# Redesigning an antibody against a halobacterial dodecin domain protein, one variant at a time

A single lysine on the target's first strand is held by both chains of this antibody: a heavy-chain glutamate pairs with its charge, while the light chain hydrogen-bonds to it through its own backbone. The target is a dodecin domain-containing protein from Halobacteria, and the binder is an antibody Fv. Every structure and every binding outcome below was computed by a model, not measured at the bench.

Target sequence: MTVVKIIKVLGTSGESFDHAAQEAVHEASQTVEDIHGIEVEDQTATVEDGEIVEYKSTVEVAFPVKHGEE
Starting design (VH, then VL): VH: EVQLLESGGGLVQPGGSLRLSCAASGFIDNILEEGWVRQAPGKGLEWVSSILVFSGETYYADSVKGRFTISRDNSKNTLYLQMNSLRAEDTAVYYCAKLTLDSGDLLLDYWGQGTLVTVSS VL: DIQMTQSPSSLSASVGDRVTITCRASQYIDIVLNWYQQKPGKAPKLLIYSASTLESGVPSRFSGSGSGTDFTLTISSLQPEDFATYYCQQALSSLWTFGQGTKVEIK

Backbone model:
Amino acid sequence: MTVVKIIKVLGTSGESFDHAAQEAVHEASQTVEDIHGIEVEDQTATVEDGEIVEYKSTVEVAFPVKHGEE
Amino acid sequence: EVQLLESGGGLVQPGGSLRLSCAASGFIDNILEEGWVRQAPGKGLEWVSSILVFSGETYYADSVKGRFTISRDNSKNTLYLQMNSLRAEDTAVYYCAKLTLDSGDLLLDYWGQGTLVTVSS
Amino acid sequence: DIQMTQSPSSLSASVGDRVTITCRASQYIDIVLNWYQQKPGKAPKLLIYSASTLESGVPSRFSGSGSGTDFTLTISSLQPEDFATYYCQQALSSLWTFGQGTKVEIK
């Protein structure tokens, strides 16, 4: 049985929700090794004058914790 | 070595407010979570609140939910705990602590020295 | 929430005694379990992380074991400086729950 720790990571982008999610993974990867995958938890955007000006993706990032040898 | 220093404790009446601060003396690059742990006189350690470094998501013990707010100012490298509607049972020494990820190990290896909050009429 | 149940709540022992403290998690946490020592008026000090790995500078008379839900801290030969309160704590969840503590007192 492999236990993972799940952390929430916020990414932002001026371009798209997909880019925002990628930024979140990039930021987490500077500290967390072996990210196995993500789950998109929330996506929000800032709107000004009828235009989206900032995209935000909150993703759950799962990574393996140190495992006992049994 | 990086040290954590809490401040802002003191004597306050029930219903009052205090803001605790936890300043770090330097940068720590492998922190996942930051938080507050308290200890009432003669009692054990009780987790109070955590904030996730990578999202700002916050978590609270049921005993403080709705009354306490954890926050962080990255420009000052400082963690805060805003405590409102204080009660006698909030009397405790409050420690700040940081959870690090080190080669797959998760540990609270940074602790402040504590700041005393006394809530008394 | 992951609850941590620690036993015993206190014990009396003499210098040289072998001391064993247990900790049980309410859910499977693999080895993501830390042990702390706390002396009066001081912040907790990390002794053992990941169930069995000694923190730098911790004497070898301290050892930890267990995985899953059941964990043990052992002091093989108690020294005068070991009279303190010991806590287990799970670090898997962002709710950093602690055991109730075990006070080790001089007999």

Binder residues carry the prefix H: (heavy chain) or L: (light chain), and residues without a prefix are the target's. Numbers simply count along each chain and do not follow an antibody numbering scheme.

That lysine is Lys5, and H:Glu33 is its charged partner. Further along the strand, H:Glu57 forms a salt bridge with Lys8, and H:Phe54 lies against Val9 and the helix residues Glu27, Ala28 and Thr31. The third heavy-chain loop covers Val32, Phe63 and Lys66. The light chain covers Met1, Val3 and the stretch from Val65 to Gly68.

Each variant is compared with the current lead, the best design so far, and replaces it only if it is predicted to be better.

1. The first variant carried H:Phe54→Met, in CDR-H2. The phenylalanine packed against Val9, Glu27, Ala28 and Thr31, while its backbone hydrogen-bonded with that of Leu10. The edit is predicted to boost binding, and it became the current lead. Methionine kept all of those contacts and added Ile7. Its flexible, unbranched chain may settle into this mixed strand-and-helix surface more easily than a rigid ring.

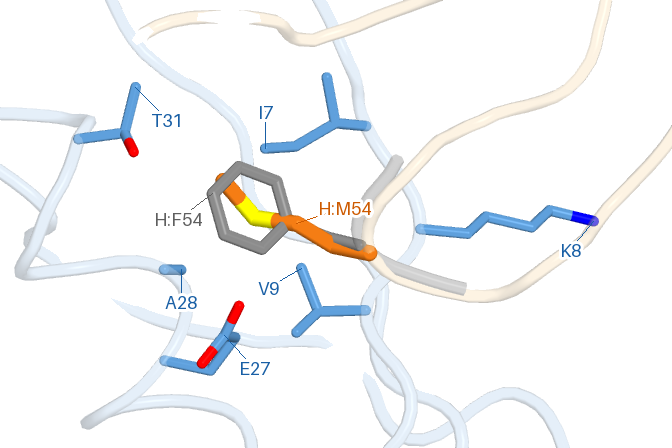
H:Phe54→Met beside Ile7, Lys8, Val9, Glu27, Ala28 and Thr31, with the old side chain in gray, the new one in orange and the target's residues in blue. Each close-up shows one of several predicted models, with close polar atoms joined by dashes; some don't hold up in repeat predictions, and the text doesn't count them.

2. Next door in CDR-H2, the edit was H:Ser55→Asn. The serine's side chain hydrogen-bonded to the backbone of Lys8 and also rested on Lys8 and Val9. This variant is predicted to be severely damaging, so the lead stayed as it was. The model could not place the asparagine reliably, leaving no new contacts to describe. Asparagine is also polar, so its larger size is the likelier problem in a spot where serine already sat close to the strand.

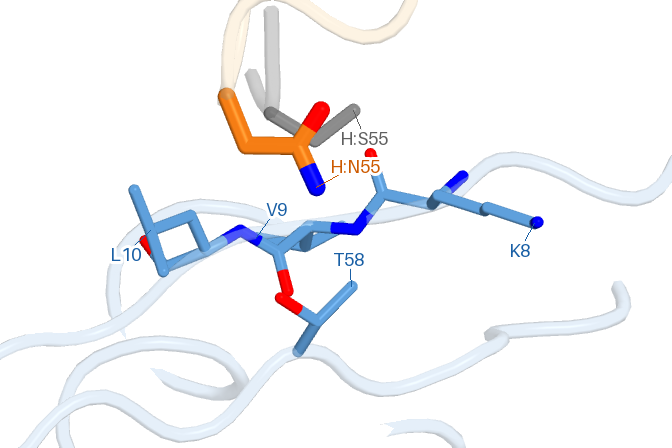
H:Ser55→Asn laid onto the earlier design's pose, near Lys8, Val9, Leu10 and Thr58.

3. H:Leu101→Arg changed the third heavy-chain loop, where the leucine packed on Thr31, Val32 and Phe63. The model computed the edit to be unfavorable, and it was not kept. The arginine still lay against Val32 and Phe63 and gained a salt bridge with Glu33, but contact with Thr31 was gone, as was that of H:Leu32 with Ile7. A likely reason is that a charged side chain pays a price for sitting against greasy neighbors, which the new salt bridge did not repay.

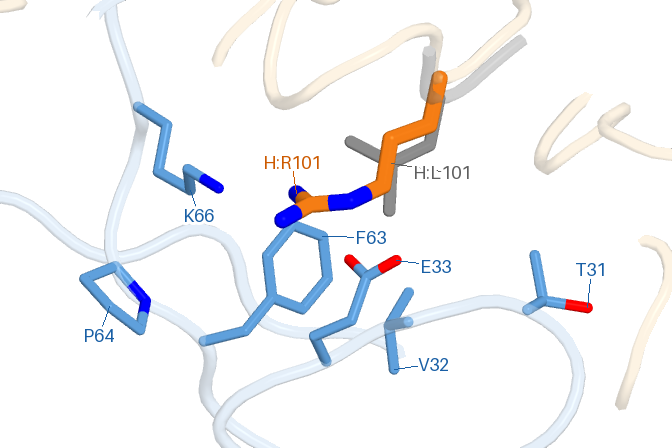
H:Leu101→Arg among Thr31, Val32, Glu33, Phe63, Pro64 and Lys66.

4. H:Leu52→Glu returned to CDR-H2, where the leucine packed on Lys8. The edit is computed to be favorable, and it joined H:Met54 in the current lead. The glutamate's side chain hydrogen-bonded to the backbone of Lys8, although L:Ala91 lost its backbone hydrogen bond to Lys5. An acidic group probably suits the surroundings of a positively charged lysine better than a greasy one does.

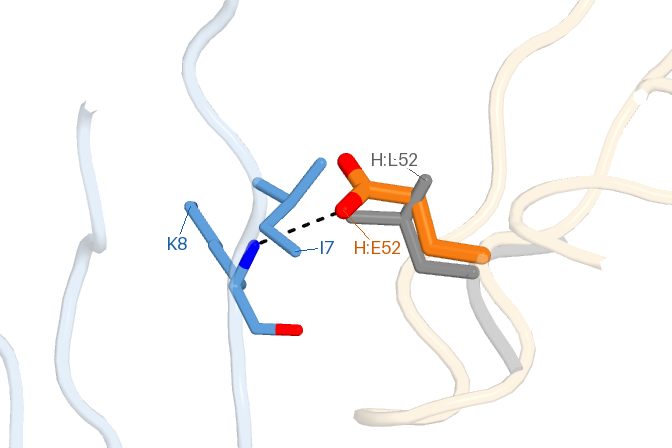
H:Leu52→Glu near Ile7 and Lys8.

5. Three heavy-chain edits came together: H:Ser55→Thr + H:Leu101→Thr + H:Ser103→Phe. In the lead, H:Ser55 bonded to the backbone of Lys8 and packed on Lys8 and Val9, H:Leu101 covered Thr31, Val32 and Phe63, and H:Ser103 only grazed Lys66. The combination is predicted to diminish binding greatly, and the lead stood. None of the three new side chains received a trustworthy position. Added bulk at H:55 may again have been a problem, but the trial cannot divide the blame.

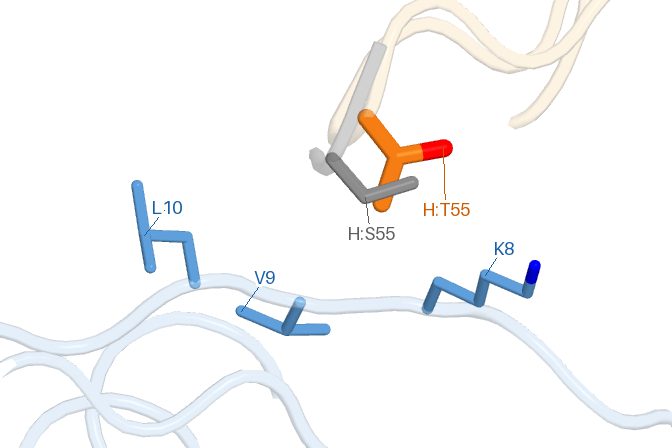
H:Ser55→Thr, one of the three edits, beside Lys8, Val9 and Leu10.

6. H:Gly104→Met placed a long side chain at a CDR-H3 glycine whose backbone hydrogen-bonded with that of Lys66. It is predicted to be damaging, though not drastically, and was set aside. The methionine packed on Lys66, but the backbone bond disappeared, along with the salt bridge between H:Asp105 and Lys66. H:Asn30 did pick up contact with Thr31. A bulky side chain probably disturbs a tight stretch of loop that glycine can follow.

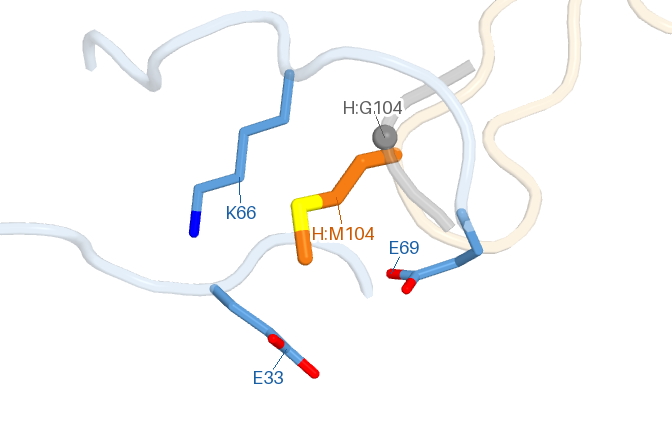
H:Gly104→Met near Glu33, Lys66 and Glu69.

7. On the light chain, L:Ser94→Asn altered CDR-L3 at a serine that made only slight contact with Lys5. The edit is predicted to be tolerated, with binding about level, so the lead did not change. The asparagine lightly touched Lys5 and Ile6. Elsewhere, L:Ala91 regained its backbone bond to Lys5, while L:Asp30 lost its bond to the backbone of Gly68. A side chain at the rim of the interface has little to gain or lose.

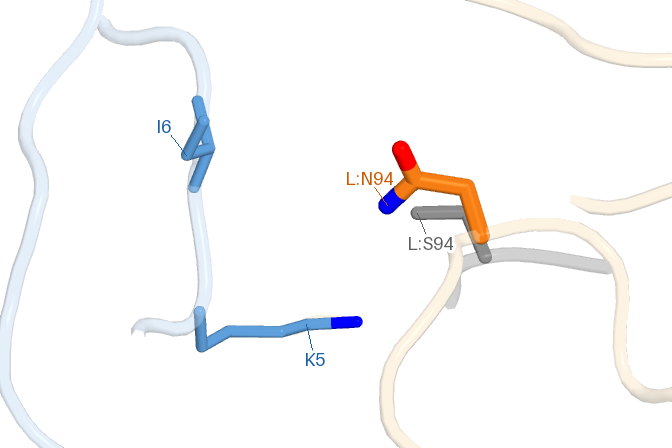
L:Ser94→Asn beside Lys5 and Ile6.

8. H:Met54→Phe put the original aromatic ring back into the newer background. In the lead, the methionine packed on Val9, Ala28 and Thr31 and shared a backbone hydrogen bond with Leu10. The reversal is computed to be unfavorable, and methionine stayed. Phenylalanine made the same listed contacts, and H:Leu32 and H:Leu106 even gained contacts with Phe63 and Val65, so the contacts do not explain the loss. The result does agree with the first variant, and the ring's rigidity remains a possible reason.

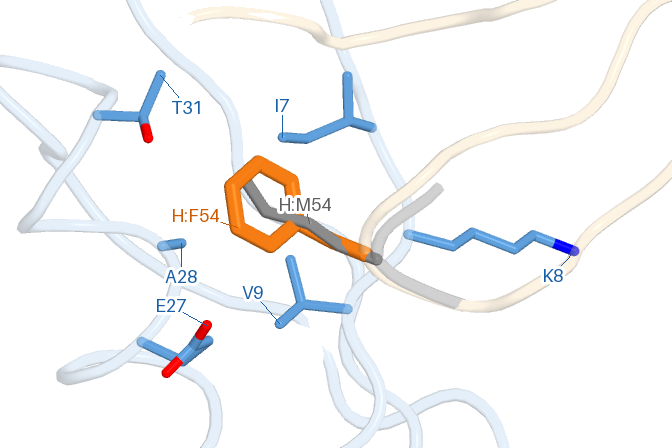
H:Met54→Phe among Ile7, Lys8, Val9, Glu27, Ala28 and Thr31.

9. L:Asp30→Leu removed a charge from CDR-L1. The aspartate packed on Val3 and His67, and its side chain hydrogen-bonded to His67 and to the backbone of Gly68. This edit is predicted to be highly damaging, and the lead kept its aspartate. No dependable placement emerged for the leucine. The simplest inference is that a greasy side chain cannot replace those polar bonds.

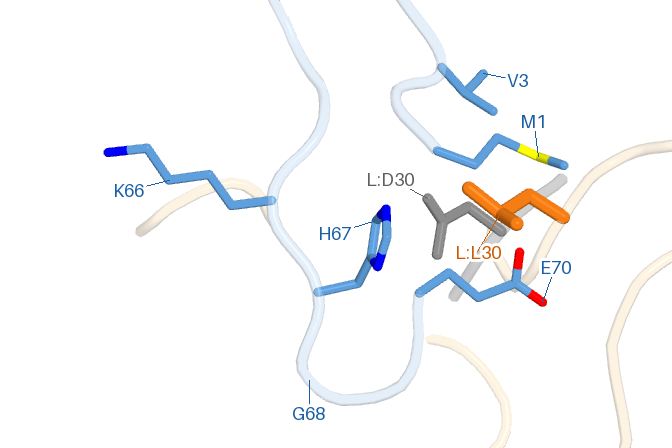
L:Asp30→Leu near Met1, Val3, Lys66, His67, Gly68 and Glu70.

10. This variant combined H:Leu101→Trp + L:Ser52→Tyr + L:Ser94→Asn. H:Leu101 packed on Thr31, Val32 and Phe63, L:Ser52 had no steady contact with the target, and L:Ser94 only brushed Lys5. Together they are predicted to boost binding, and all three entered the current lead. The tryptophan packed on Val32, Phe63 and Val65 and hydrogen-bonded to Glu33, while L:Tyr52 and L:Asn94 made only marginal contacts. L:Ser94→Asn had been neutral alone, so the gain probably lies with the other two edits, which were not separated. A large aromatic group does suit the greasy patch at H:101.

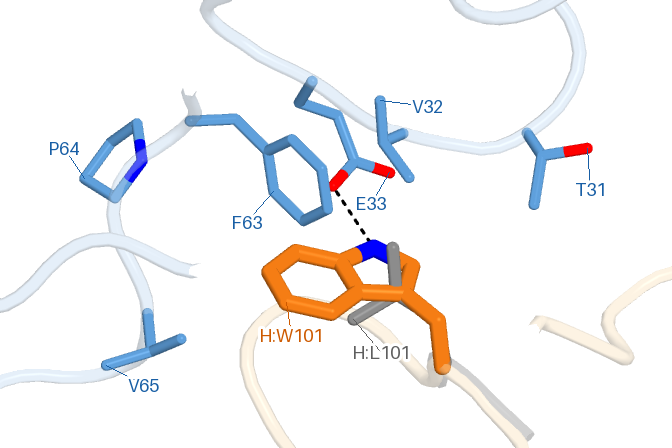
H:Leu101→Trp, one of the three edits, among Thr31, Val32, Glu33, Phe63, Pro64 and Val65.

11. Another triple followed: H:Asp105→Glu + L:Ile29→Phe + L:Ile31→Met. H:Asp105 packed on Lys66 and formed a salt bridge with it, L:Ile29 sat at the margin of Val3, and L:Ile31 packed on Lys66, His67 and Gly68. The set is predicted to be severely damaging, and none of it was retained. The model gave no reliable position for any of the new side chains. All three are larger or longer than, or shaped differently from, the originals, but which one did the harm is unknown.

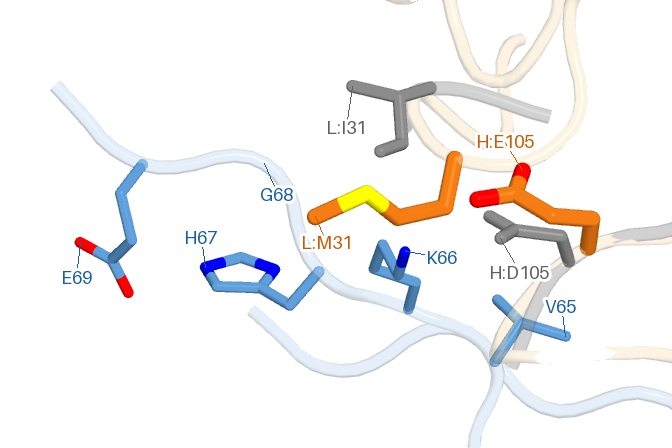
H:Asp105→Glu and L:Ile31→Met laid onto the earlier design's pose, near Val65, Lys66, His67, Gly68 and Glu69.

12. H:Gly104→Met was tried again, now beside H:Trp101. The glycine still made its backbone hydrogen bond with Lys66. Once more the edit is predicted to diminish binding, and glycine remained. This time the backbone bond survived and the methionine packed on Pro64, Val65 and Lys66, yet H:Trp101 lost its hydrogen bond to Glu33 and its contact with Val65. Losing the backbone bond therefore cannot be the whole story in both trials, whereas unwelcome bulk fits each of them.

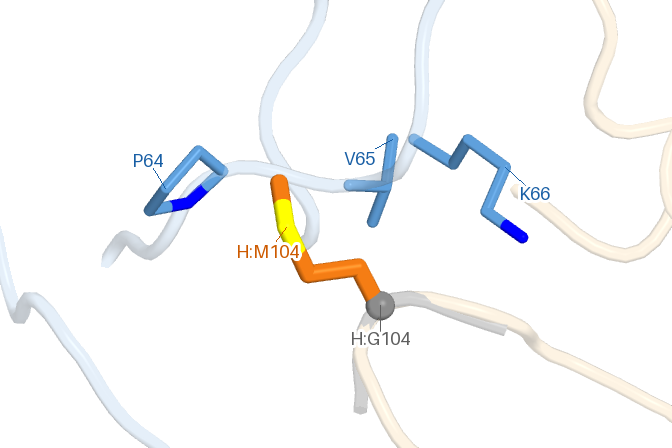
H:Gly104→Met beside Pro64, Val65 and Lys66.

13. H:Asp105→Ser took away the acidic partner of Lys66 in CDR-H3, where the aspartate both packed on the lysine and formed a salt bridge with it. The edit is predicted to be advantageous, and serine was carried forward. It made no steady contact with the target. L:Asp30 also lost its bond to the backbone of Gly68, and L:Ile31 its contacts with Lys66 and Gly68, while H:Met54 regained Glu27. These contacts do not account for the improvement; they suggest only that the salt bridge was dispensable.

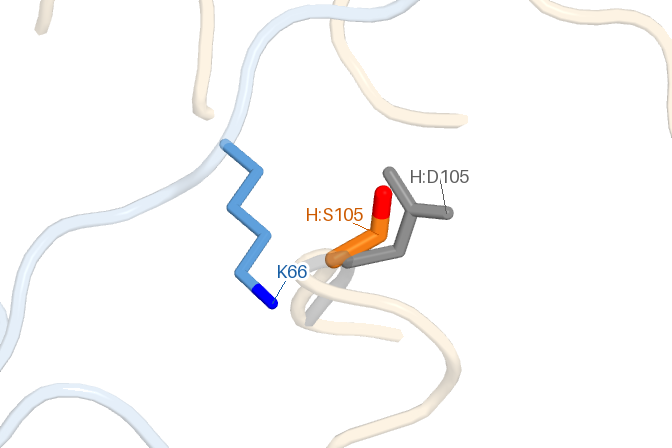
H:Asp105→Ser next to Lys66.

14. The next variant joined H:Glu33→Asp + H:Met54→Gln + L:Tyr28→Ile. H:Glu33 held Lys5 in a salt bridge, H:Met54 packed on Ile7, Val9, Glu27, Ala28 and Thr31, and L:Tyr28 rested on Val3. As a set they are computed to be strongly unfavorable, and the lead was unchanged. H:Asp33 and L:Ile28 had no steady contact, while H:Gln54 kept its backbone bond with Leu10 and bonded to Thr31 but packed only on Val9. L:Ser93 gained a backbone bond to Lys5. The shorter aspartate may not reach Lys5, though the edits' separate effects are unresolved.

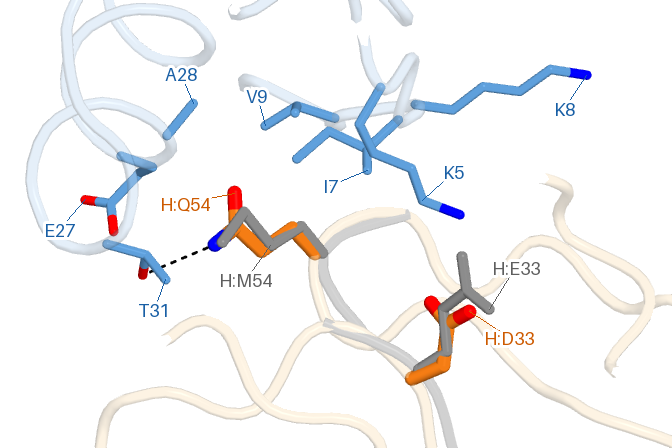
H:Glu33→Asp and H:Met54→Gln among Lys5, Ile7, Lys8, Val9, Glu27, Ala28 and Thr31.

15. L:Val32→Lys introduced a charge into CDR-L1, where the valine packed on Val65. It is predicted to be extremely damaging, and valine stayed. The model found no convincing placement for the lysine. A long, positively charged chain is likely a poor replacement for a small greasy one facing another valine.

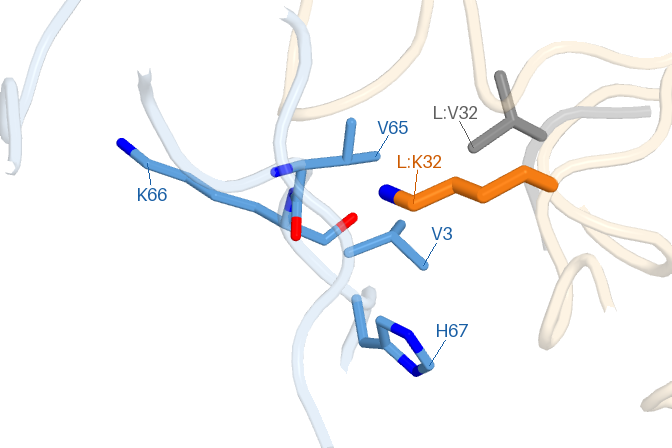
L:Val32→Lys laid onto the earlier design's pose, near Val3, Val65, Lys66 and His67.

The overall best is therefore the lead set by H:Asp105→Ser. It carries H:Leu52→Glu, H:Phe54→Met, H:Leu101→Trp, H:Asp105→Ser, L:Ser52→Tyr and L:Ser94→Asn, and is predicted to bind far better than the starting design.

Final design (VH, then VL): VH: EVQLLESGGGLVQPGGSLRLSCAASGFIDNILEEGWVRQAPGKGLEWVSSIEVMSGETYYADSVKGRFTISRDNSKNTLYLQMNSLRAEDTAVYYCAKLTWDSGSLLLDYWGQGTLVTVSS VL: DIQMTQSPSSLSASVGDRVTITCRASQYIDIVLNWYQQKPGKAPKLLIYSAYTLESGVPSRFSGSGSGTDFTLTISSLQPEDFATYYCQQALSNLWTFGQGTKVEIK

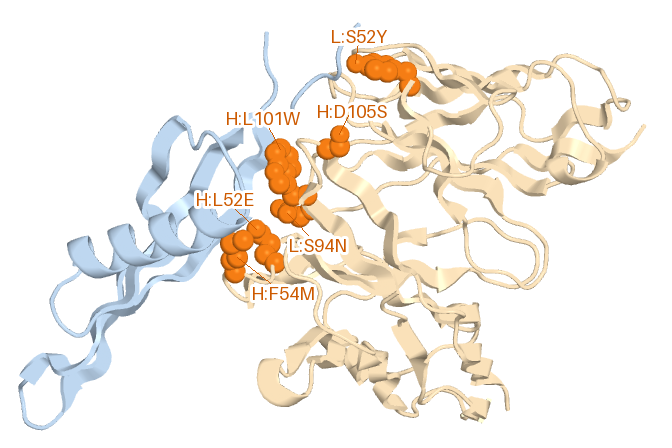
The whole final complex, with the target in pale blue, the binder in pale orange and the side chains that differ from the start as orange spheres.

**What this target wants from a binder**

The predictions favor acidic side chains facing the strand's lysines. H:Glu52 beat leucine beside Lys8, and H:Glu57, never varied, forms a salt bridge with the same residue. H:Glu33 pairs with Lys5; shortening it was tested only within a failed combination. An acid is not needed opposite every lysine, however, since serine outdid aspartate at H:105 near Lys66.

Between strand and helix, the predictions favor flexible, greasy methionine at H:54, which beat phenylalanine in two backgrounds. At H:55 they favor small, polar serine: asparagine alone was strongly disfavored, and threonine appeared only in a failed group. H:104 is best left as glycine, because methionine was unfavorable there twice.

Around Val32 and Phe63, H:101 seems to want a large aromatic side chain and not a charged one, though tryptophan was never tested alone. On the light chain, the predictions favor polar, acidic L:Asp30 near His67 and greasy L:Val32 against Val65. L:Tyr28 and L:Ile31 are sensible to keep, but the evidence comes only from combinations. L:94 matters little. Above all, avoid extra bulk at H:55 and H:104, a greasy replacement at L:30 and a positive charge at H:101 or L:32.